Student: The target is a MORN repeat-containing protein from Hexamitinae.

Target sequence: MPPKQVQQLNGIFTYPNGDYYKGDYTQENEQQYRQGAGTYICFSEESLGLEEIPVDVRTMPIPQRYPNDIIKLTGQWNHDGFVEGEICFANGAKYSGKLDGVNYVSGGTYTFPDGKQYTGEFFNNMLHGIGTVKAGDMTFGPGVYKNNYGDGL

Starting minibinder: MKLFYFQHILPVKDEEGKFRYKKVRFEIDVSGMSEEEREELEEEVLKTHRKIVKKLKEEFKKLR

Structure prediction before any mutation:
């Protein structure tokens, strides 16, 4: 039997902006948190019009720190925060790795819409520091990248 | 027993006409459901949610 005070359960949460989460969650003192493995889908059809919903809706447990162009987050959650996994963006780009808040953690992989992949260091969610780029048959680096510029990009 | 949890967060008007948010939680015992039946249930829940969101957008436009 699961403990009454902290439970790790599985279910579907839907939000007034049209987003939904399917996955593990925990319940602590009548409050539910995304926790464990799960997928968050942004209902990103422009018709949702989040700008037309009262400001207090934006304080619901949908983290405003996720960029508006995110369409899917798949991976691990800790107390409503996305901490590791894959972020899919509307333009076809992806990030795979750990996050500290909204920040990419160095060692992750950013995949461009054309399929090029950068693995390395990040600063302010830009490709910045030491990294490696794979582009088709070519591998560039390890090398120094600054603000999304460097060999192979 | 295998329970599947659903939670909707919905705007409602209180008796004074102010918008508030209400959590609506329910559980469905899915022990006897096939994977296909459970997926159909999930799709119907999400479909219903999308209809509610559409109506909410229309309602908020009337308030602006």
């Amino acid at each position: 039997m699961p403990p009454k005070q902290v439970q790790q359960l599985n279910g579907i949460f839907t939000y007034p902006n049209g987003d939904y989460y399917k996955g593990d969650y925990t319940q602590e003192n009548e409050q539910q948190y995304r926790q464990g493995a799960g997928t968050y889908i942004c209902f990103s059809e422009e018709s949702l019009g989040l700008e037309e919903i009262p400001v207090d809706v934006r304080t619901m447990p949908i983290p405003q720190r996720y960029p508006n162009d995110i369409i899917k987050l798949t991976g691990q959650w800790n107390h409503d925060g996305f901490v590791e996994g894959e972020i899919c963006f509307a333009n076809g780009a992806k990030y795979s790795g750990k996050l500290d808040g909204v920040n990419y953690v160095s060692g992750g992989t950013y995949t461009f819409p054309d399929g090029k992949q950068y693995t390395g260091e990040f600063f302010n969610n830009m490709l910045h520091g030491i990294g490696t780029v794979k582009a088709g048959d070519m591998t560039f680096g390890p090398g120094v990248y600054k603000n999304n510029y460097g060999d192979g990009l | 027993m295998k329970l599947f949890y659903f939670q909707h967060i919905l705007p409602v008007k209180d008796e004074e006409g102010k918008f508030r948010y209400k959590k609506v939680r329910f559980e469905i015992d899915v022990s006897g459901m096939s994977e296909e039946e459970r997926e159909e249930l999930e799709e119907e829940v999400l479909k219903t949610h999308r209809k509610i969101v559409k109506k909410l957008k229309e309602e908020f436009k009337k308030l602006r």

Tutor: Every structure and binding outcome here comes from computational prediction rather than measurement.

Student: On the binder's first strand, Y5 touches target L9 and Y25, Q7 touches target F13, and both make backbone hydrogen bonds to the target. Does Y5->R/Q7->V tend to improve or spoil binding?

Tutor: It is predicted to improve it greatly, and becomes the reference, the design that further substitutions build on. The backbone bonds to target I12 and T14 persist, R5 keeps L9 but loses Y25, and V7 keeps F13. Binder R50 gains a hydrogen bond to the backbone of target G18. Valine's preference for strands may help, but neither substitution is isolated.

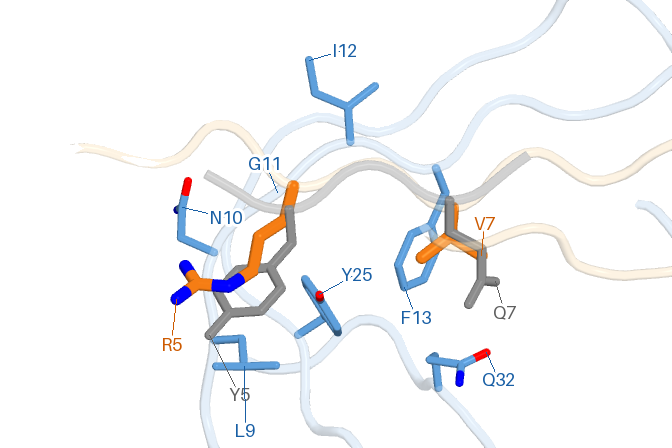
Y5->R/Q7->V, with old side chains gray, new ones orange, and target residues including L9, F13 and Y25 blue. Dashes in these pictures mark polar contacts in a single prediction; the text follows the consensus of the predictions, so the two can differ.

Student: Binder F6 rests against target I12. Tell me plainly whether F6->Y helps or harms.

Tutor: It harms predicted binding, so F6 stays. Tyrosine still touches I12; perhaps its hydroxyl suits this nonpolar contact poorly.

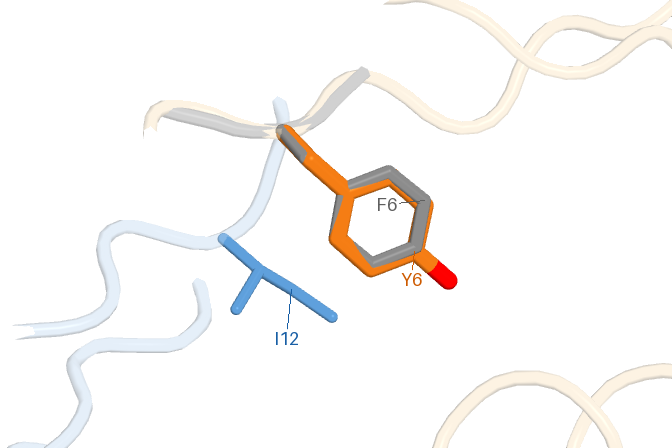
F6->Y beside target I12.

Student: Binder R5 touches target L9, while binder I9 meets target Y15 and P16. Is R5->E/I9->L predicted to improve on the reference?

Tutor: No, it is a large setback. No reliable bound arrangement emerges, so contacts cannot show whether the charge reversal or the altered branching is responsible.

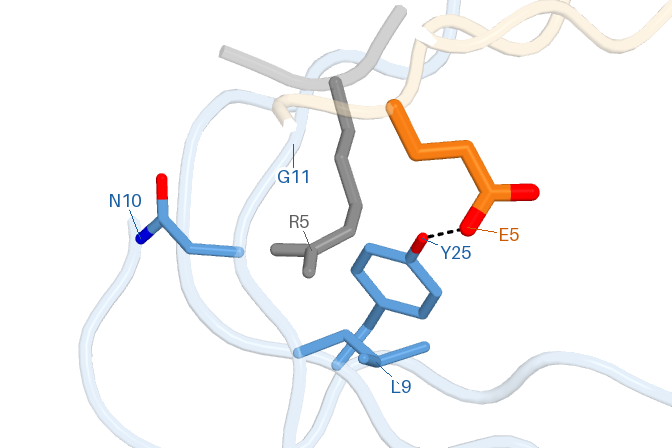
R5->E with target L9, N10, G11 and Y25.

Student: On the binder's helix, E42 forms a salt bridge with target K22, and K57 hydrogen-bonds to the backbone of target L48. Is binding worse or better with E42->D/K57->R?

Tutor: Much worse, by prediction, and the binder's placement is again uncertain. Both charges are preserved, so side-chain reach or shape may matter.

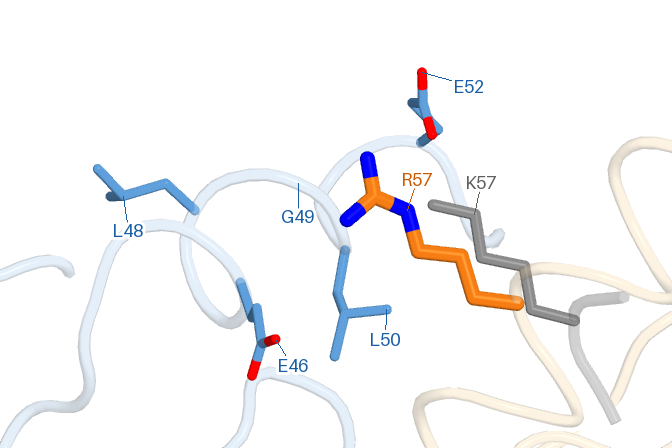
K57->R near target L48, G49 and L50.

Student: I'm deciding whether to order R5->I, replacing the binder arginine that lies against target L9. Does it bind better or worse?

Tutor: Worse; predicted binding drops sharply. I5 keeps the backbone bond to target I12 but loses L9. The binder shifts, and its R25 loses a salt bridge to target E30. A short, branched side chain probably cannot reach L9.

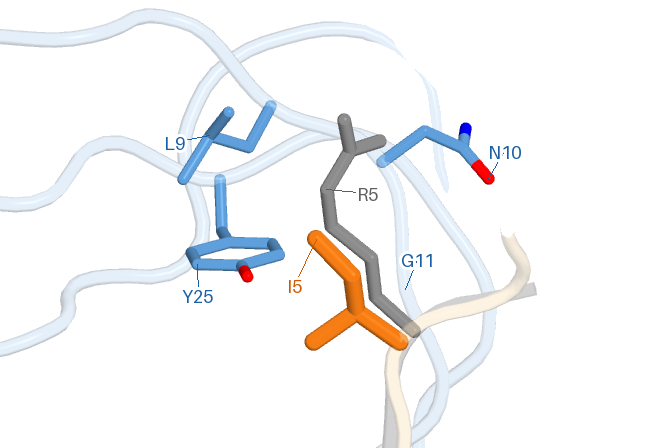
R5->I near target L9 and Y25.

Student: Helix residue L46 touches target Y20, while binder R50 bonds to target G18 and leans on F43. Evaluate L46->F/R50->D against the reference.

Tutor: It probably underperforms by a wide margin. F46 adds contact with target I12, but D50 has no lasting partner. Losing arginine's interactions may outweigh anything the ring offers.

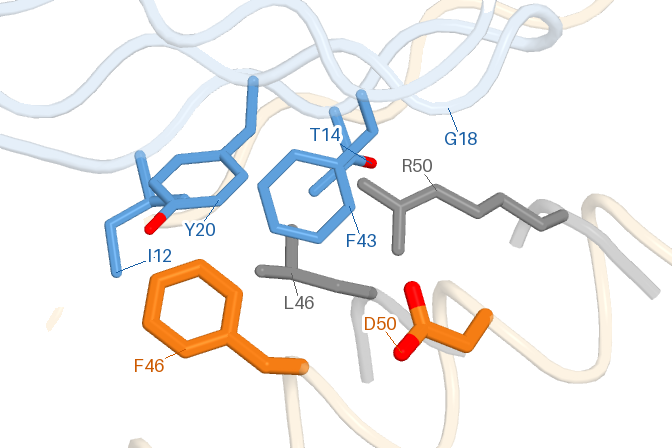
L46->F/R50->D with target I12, G18, Y20 and F43.

Student: Binder L46 sits on target Y20, and binder K54 only grazes target E46. Does L46->A/K54->E tend to improve or spoil binding?

Tutor: It is expected to spoil it badly. A46 merely brushes target T14, E54 holds nothing, and binder R50 loses target G18 and F43. Alanine probably leaves a hollow, though the charge reversal could contribute.

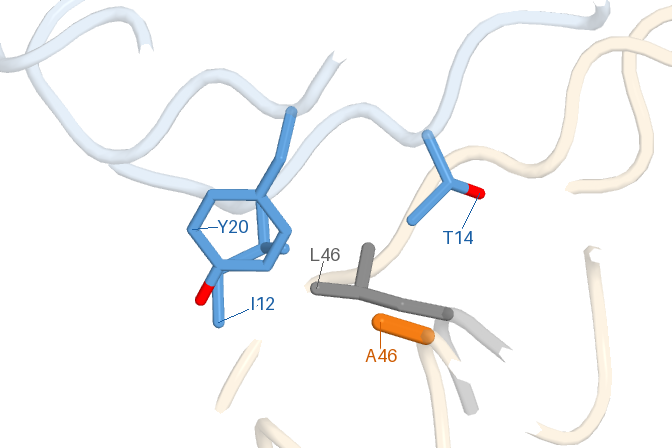
L46->A with target I12, T14 and Y20.

Student: Does L46->I, at that same contact with target Y20, help or harm?

Tutor: It helps predicted binding and becomes the reference. I46 keeps Y20 and adds target I12. Isoleucine branches closer to the backbone than leucine, which seems to fit the same hydrophobic bulk better into this patch.

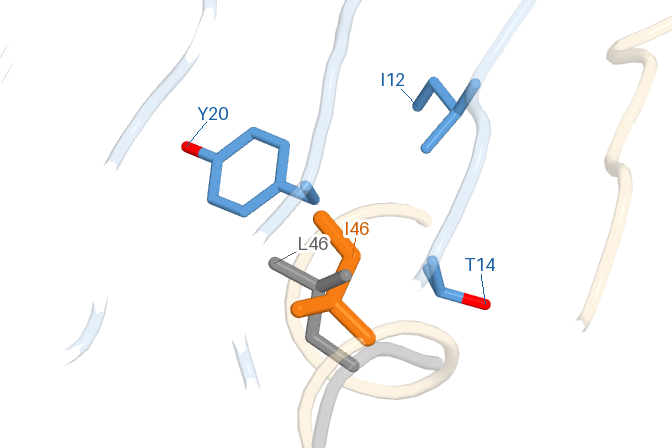
L46->I with target I12, T14 and Y20.

Student: Binder R5 and F6 touch target L9 and I12, respectively. Is R5->H/F6->Y predicted to be an improvement?

Tutor: No, a step backward. H5 loses L9, while Y6 keeps I12. Tyrosine is already unfavorable alone, so histidine's share is unclear.

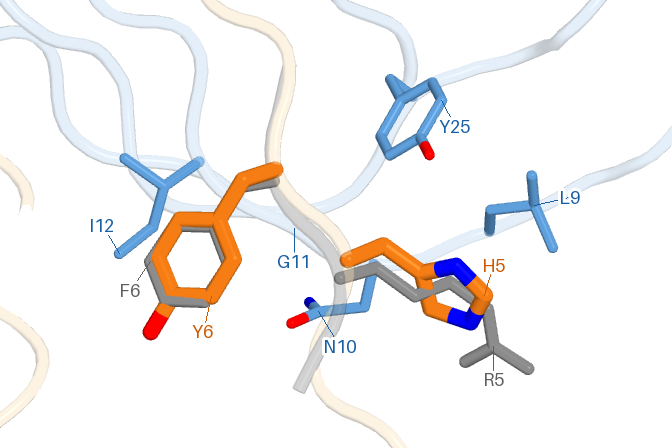
R5->H/F6->Y near target L9, I12 and Y25.

Student: Binder I9 nestles against target Y15, P16 and P61, and binder I46 spans target I12 and Y20. Is binding worse or better with I9->M/I46->L?

Tutor: Far worse in the prediction. M9 loses P61, L46 loses I12, and binder R50 releases target G18. Undoing the isoleucine gain likely explains part, and flexible methionine may brace the strand less well.

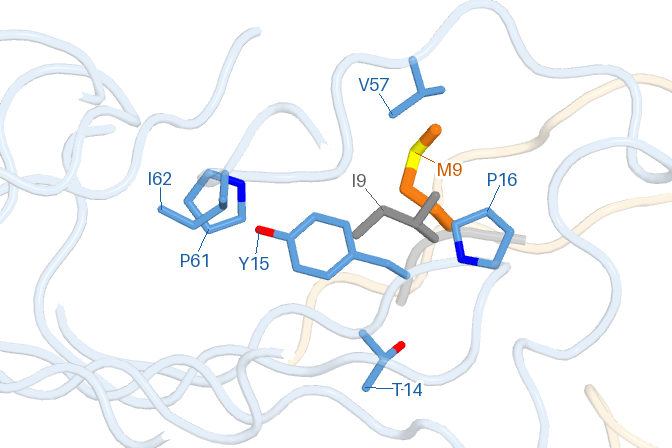
I9->M near target Y15, P16 and P61.

Student: Binder R50 holds target G18 and F43, while binder K61 has no regular partner. If I order R50->T/K61->L, should I expect better or worse binding?

Tutor: Worse; modelled binding falls steeply. T50 keeps only F43, L61 stays unengaged, and the binder moves. Threonine is probably too short to bond with G18.

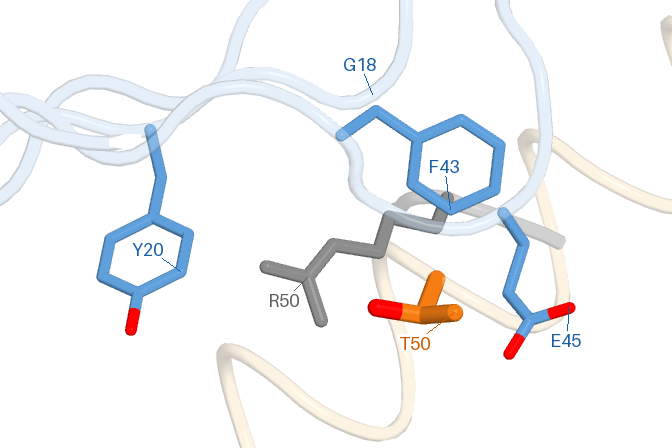
R50->T near target G18 and F43.

Student: Evaluate R50->L alone, which replaces that same partner of target G18 and F43.

Tutor: It probably falls far below the reference. Leucine touches both residues but cannot make the hydrogen bond to G18's backbone. That suggests arginine's polar, charged tip supplies something packing cannot replace.

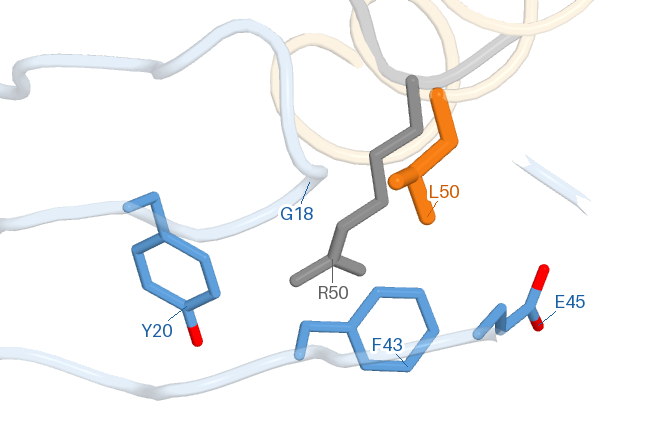
R50->L near target G18 and F43.

Student: F19, on the binder's second strand, covers target I53 and P54, and its helix residue H49 bonds to target T14 and touches Y15. Does F19->N/H49->K tend to improve or spoil binding?

Tutor: It is predicted to spoil it severely. N19 loses its hold and the binder shifts, although K49 touches T14 and bonds to Y15's backbone. Uncovering the hydrophobic target loop is a plausible cause, but either substitution could matter.

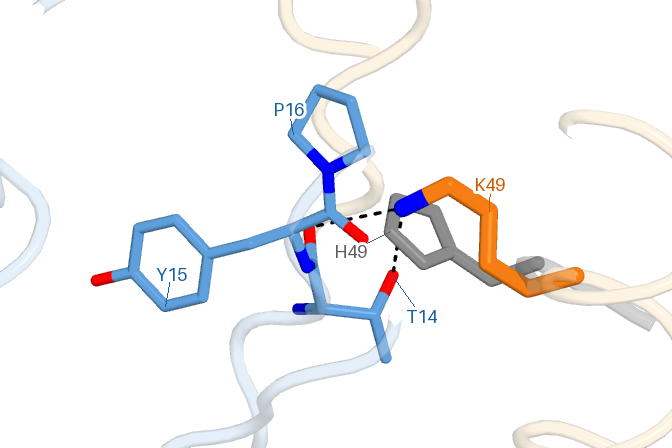
H49->K with target T14, Y15 and P16.

Student: Binder I46 contacts target I12 and Y20, and binder K57 contacts target L48. Plainly, does I46->V/K57->R help or harm?

Tutor: It harms computed binding. V46 touches target T14 and Y20 but loses I12, while R57 moves to target I53. Valine may underfill the patch, though arginine's effect is not separated.

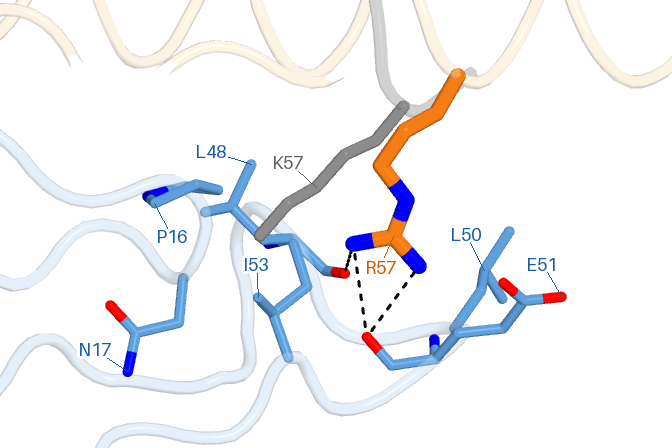
K57->R near target L48, L50 and I53.

Student: Binder E42 touches target I12 and pairs its charge with target K22. Is E42->Q predicted to be an improvement?

Tutor: No, roughly equal, so E42 stays. Glutamine keeps I12 and hydrogen-bonds to K22. A neutral polar group with the same reach apparently suffices.

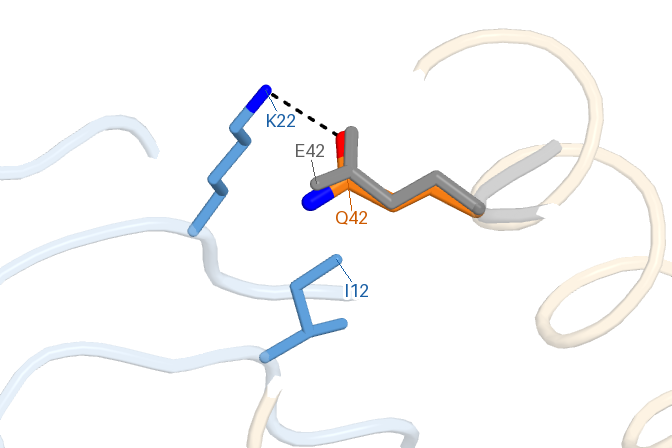
E42->Q with target I12 and K22.

Student: On the binder's second strand, K23 and R25 hydrogen-bond to target Q32 and Q27, respectively. Is binding worse or better with K23->P/R25->P?

Tutor: Neither; predicted binding is about unchanged, and the reference stands. Both bonds vanish, though P23 still touches Q32. Binder F4 gains target G11 and I12, and binder R5 bonds to target Y25, possibly compensating.

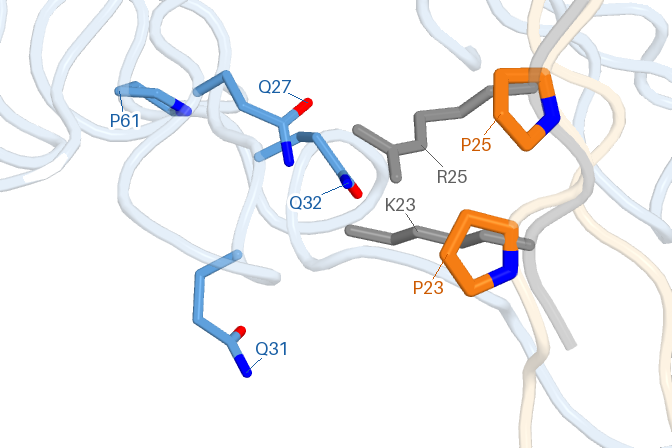
K23->P/R25->P with target Q27, Q31, Q32 and P61.

Student: Binder R25 bonds to target Q27, while the binder's terminal R64 has no stable contact. Would an order of R25->P/R64->Q get me better or worse binding?

Tutor: Better; predicted binding improves, and this becomes the reference. P25 only grazes target Q32, and Q64 stays free. The contacts do not explain the gain.

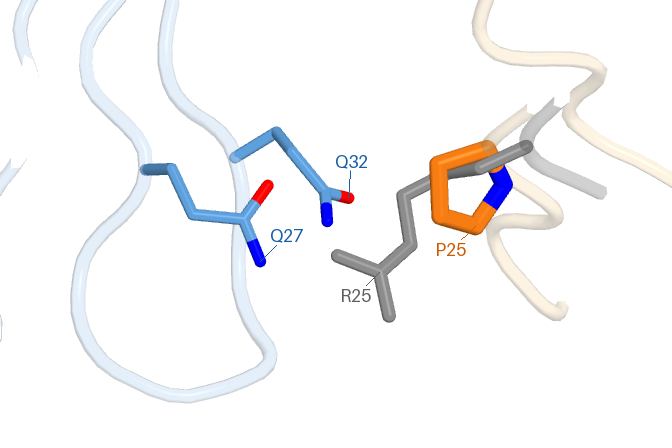
R25->P with target Q27 and Q32.

Student: Which design comes out best overall?

Tutor: The one carrying Y5->R/Q7->V/R25->P/L46->I/R64->Q, predicted to bind far better than the start, with a confidently modelled interface.

Its sequence: MKLFRFVHILPVKDEEGKFRYKKVPFEIDVSGMSEEEREELEEEVIKTHRKIVKKLKEEFKKLQ

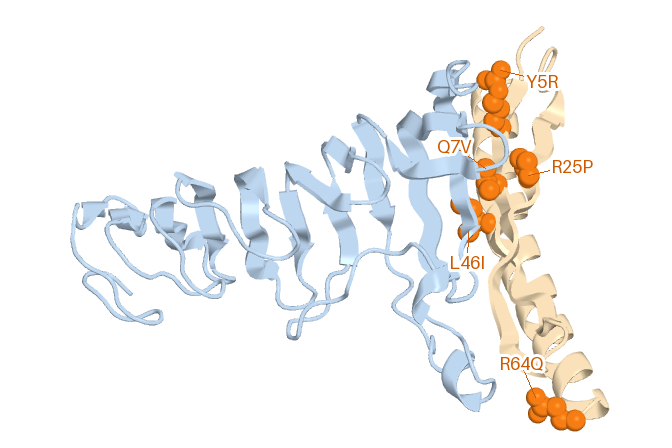
The final complex, with the target pale blue, the binder pale orange, and side chains that differ from the start as orange spheres.

Student: What does this target want from a binder?

Tutor: The predictions favor a binder strand whose positions 5, 7 and 9 pair with the backbone of target I12 and T14. Along it, they favor long arginine at 5 against target L9 and phenylalanine at 6 against I12. The best design has branched hydrophobic residues at 7 and 9, over target F13, Y15 and P16.

On the binder's helix, the clearest preferences are isoleucine at 46, spanning target I12 and Y20, and arginine at 50, bonding to target G18. Position 42 accepts glutamate or glutamine opposite target K22. Binder F19 on the hydrophobic loop and H49 beside target T14 look worth keeping, as do binder P25 and Q64, though that evidence comes from paired substitutions.

The predictions disfavor isoleucine at binder position 5, tyrosine at 6, and losing arginine at 50. Less certainly, they argue against shrinking 46, replacing isoleucine at 9, or putting arginine at 57.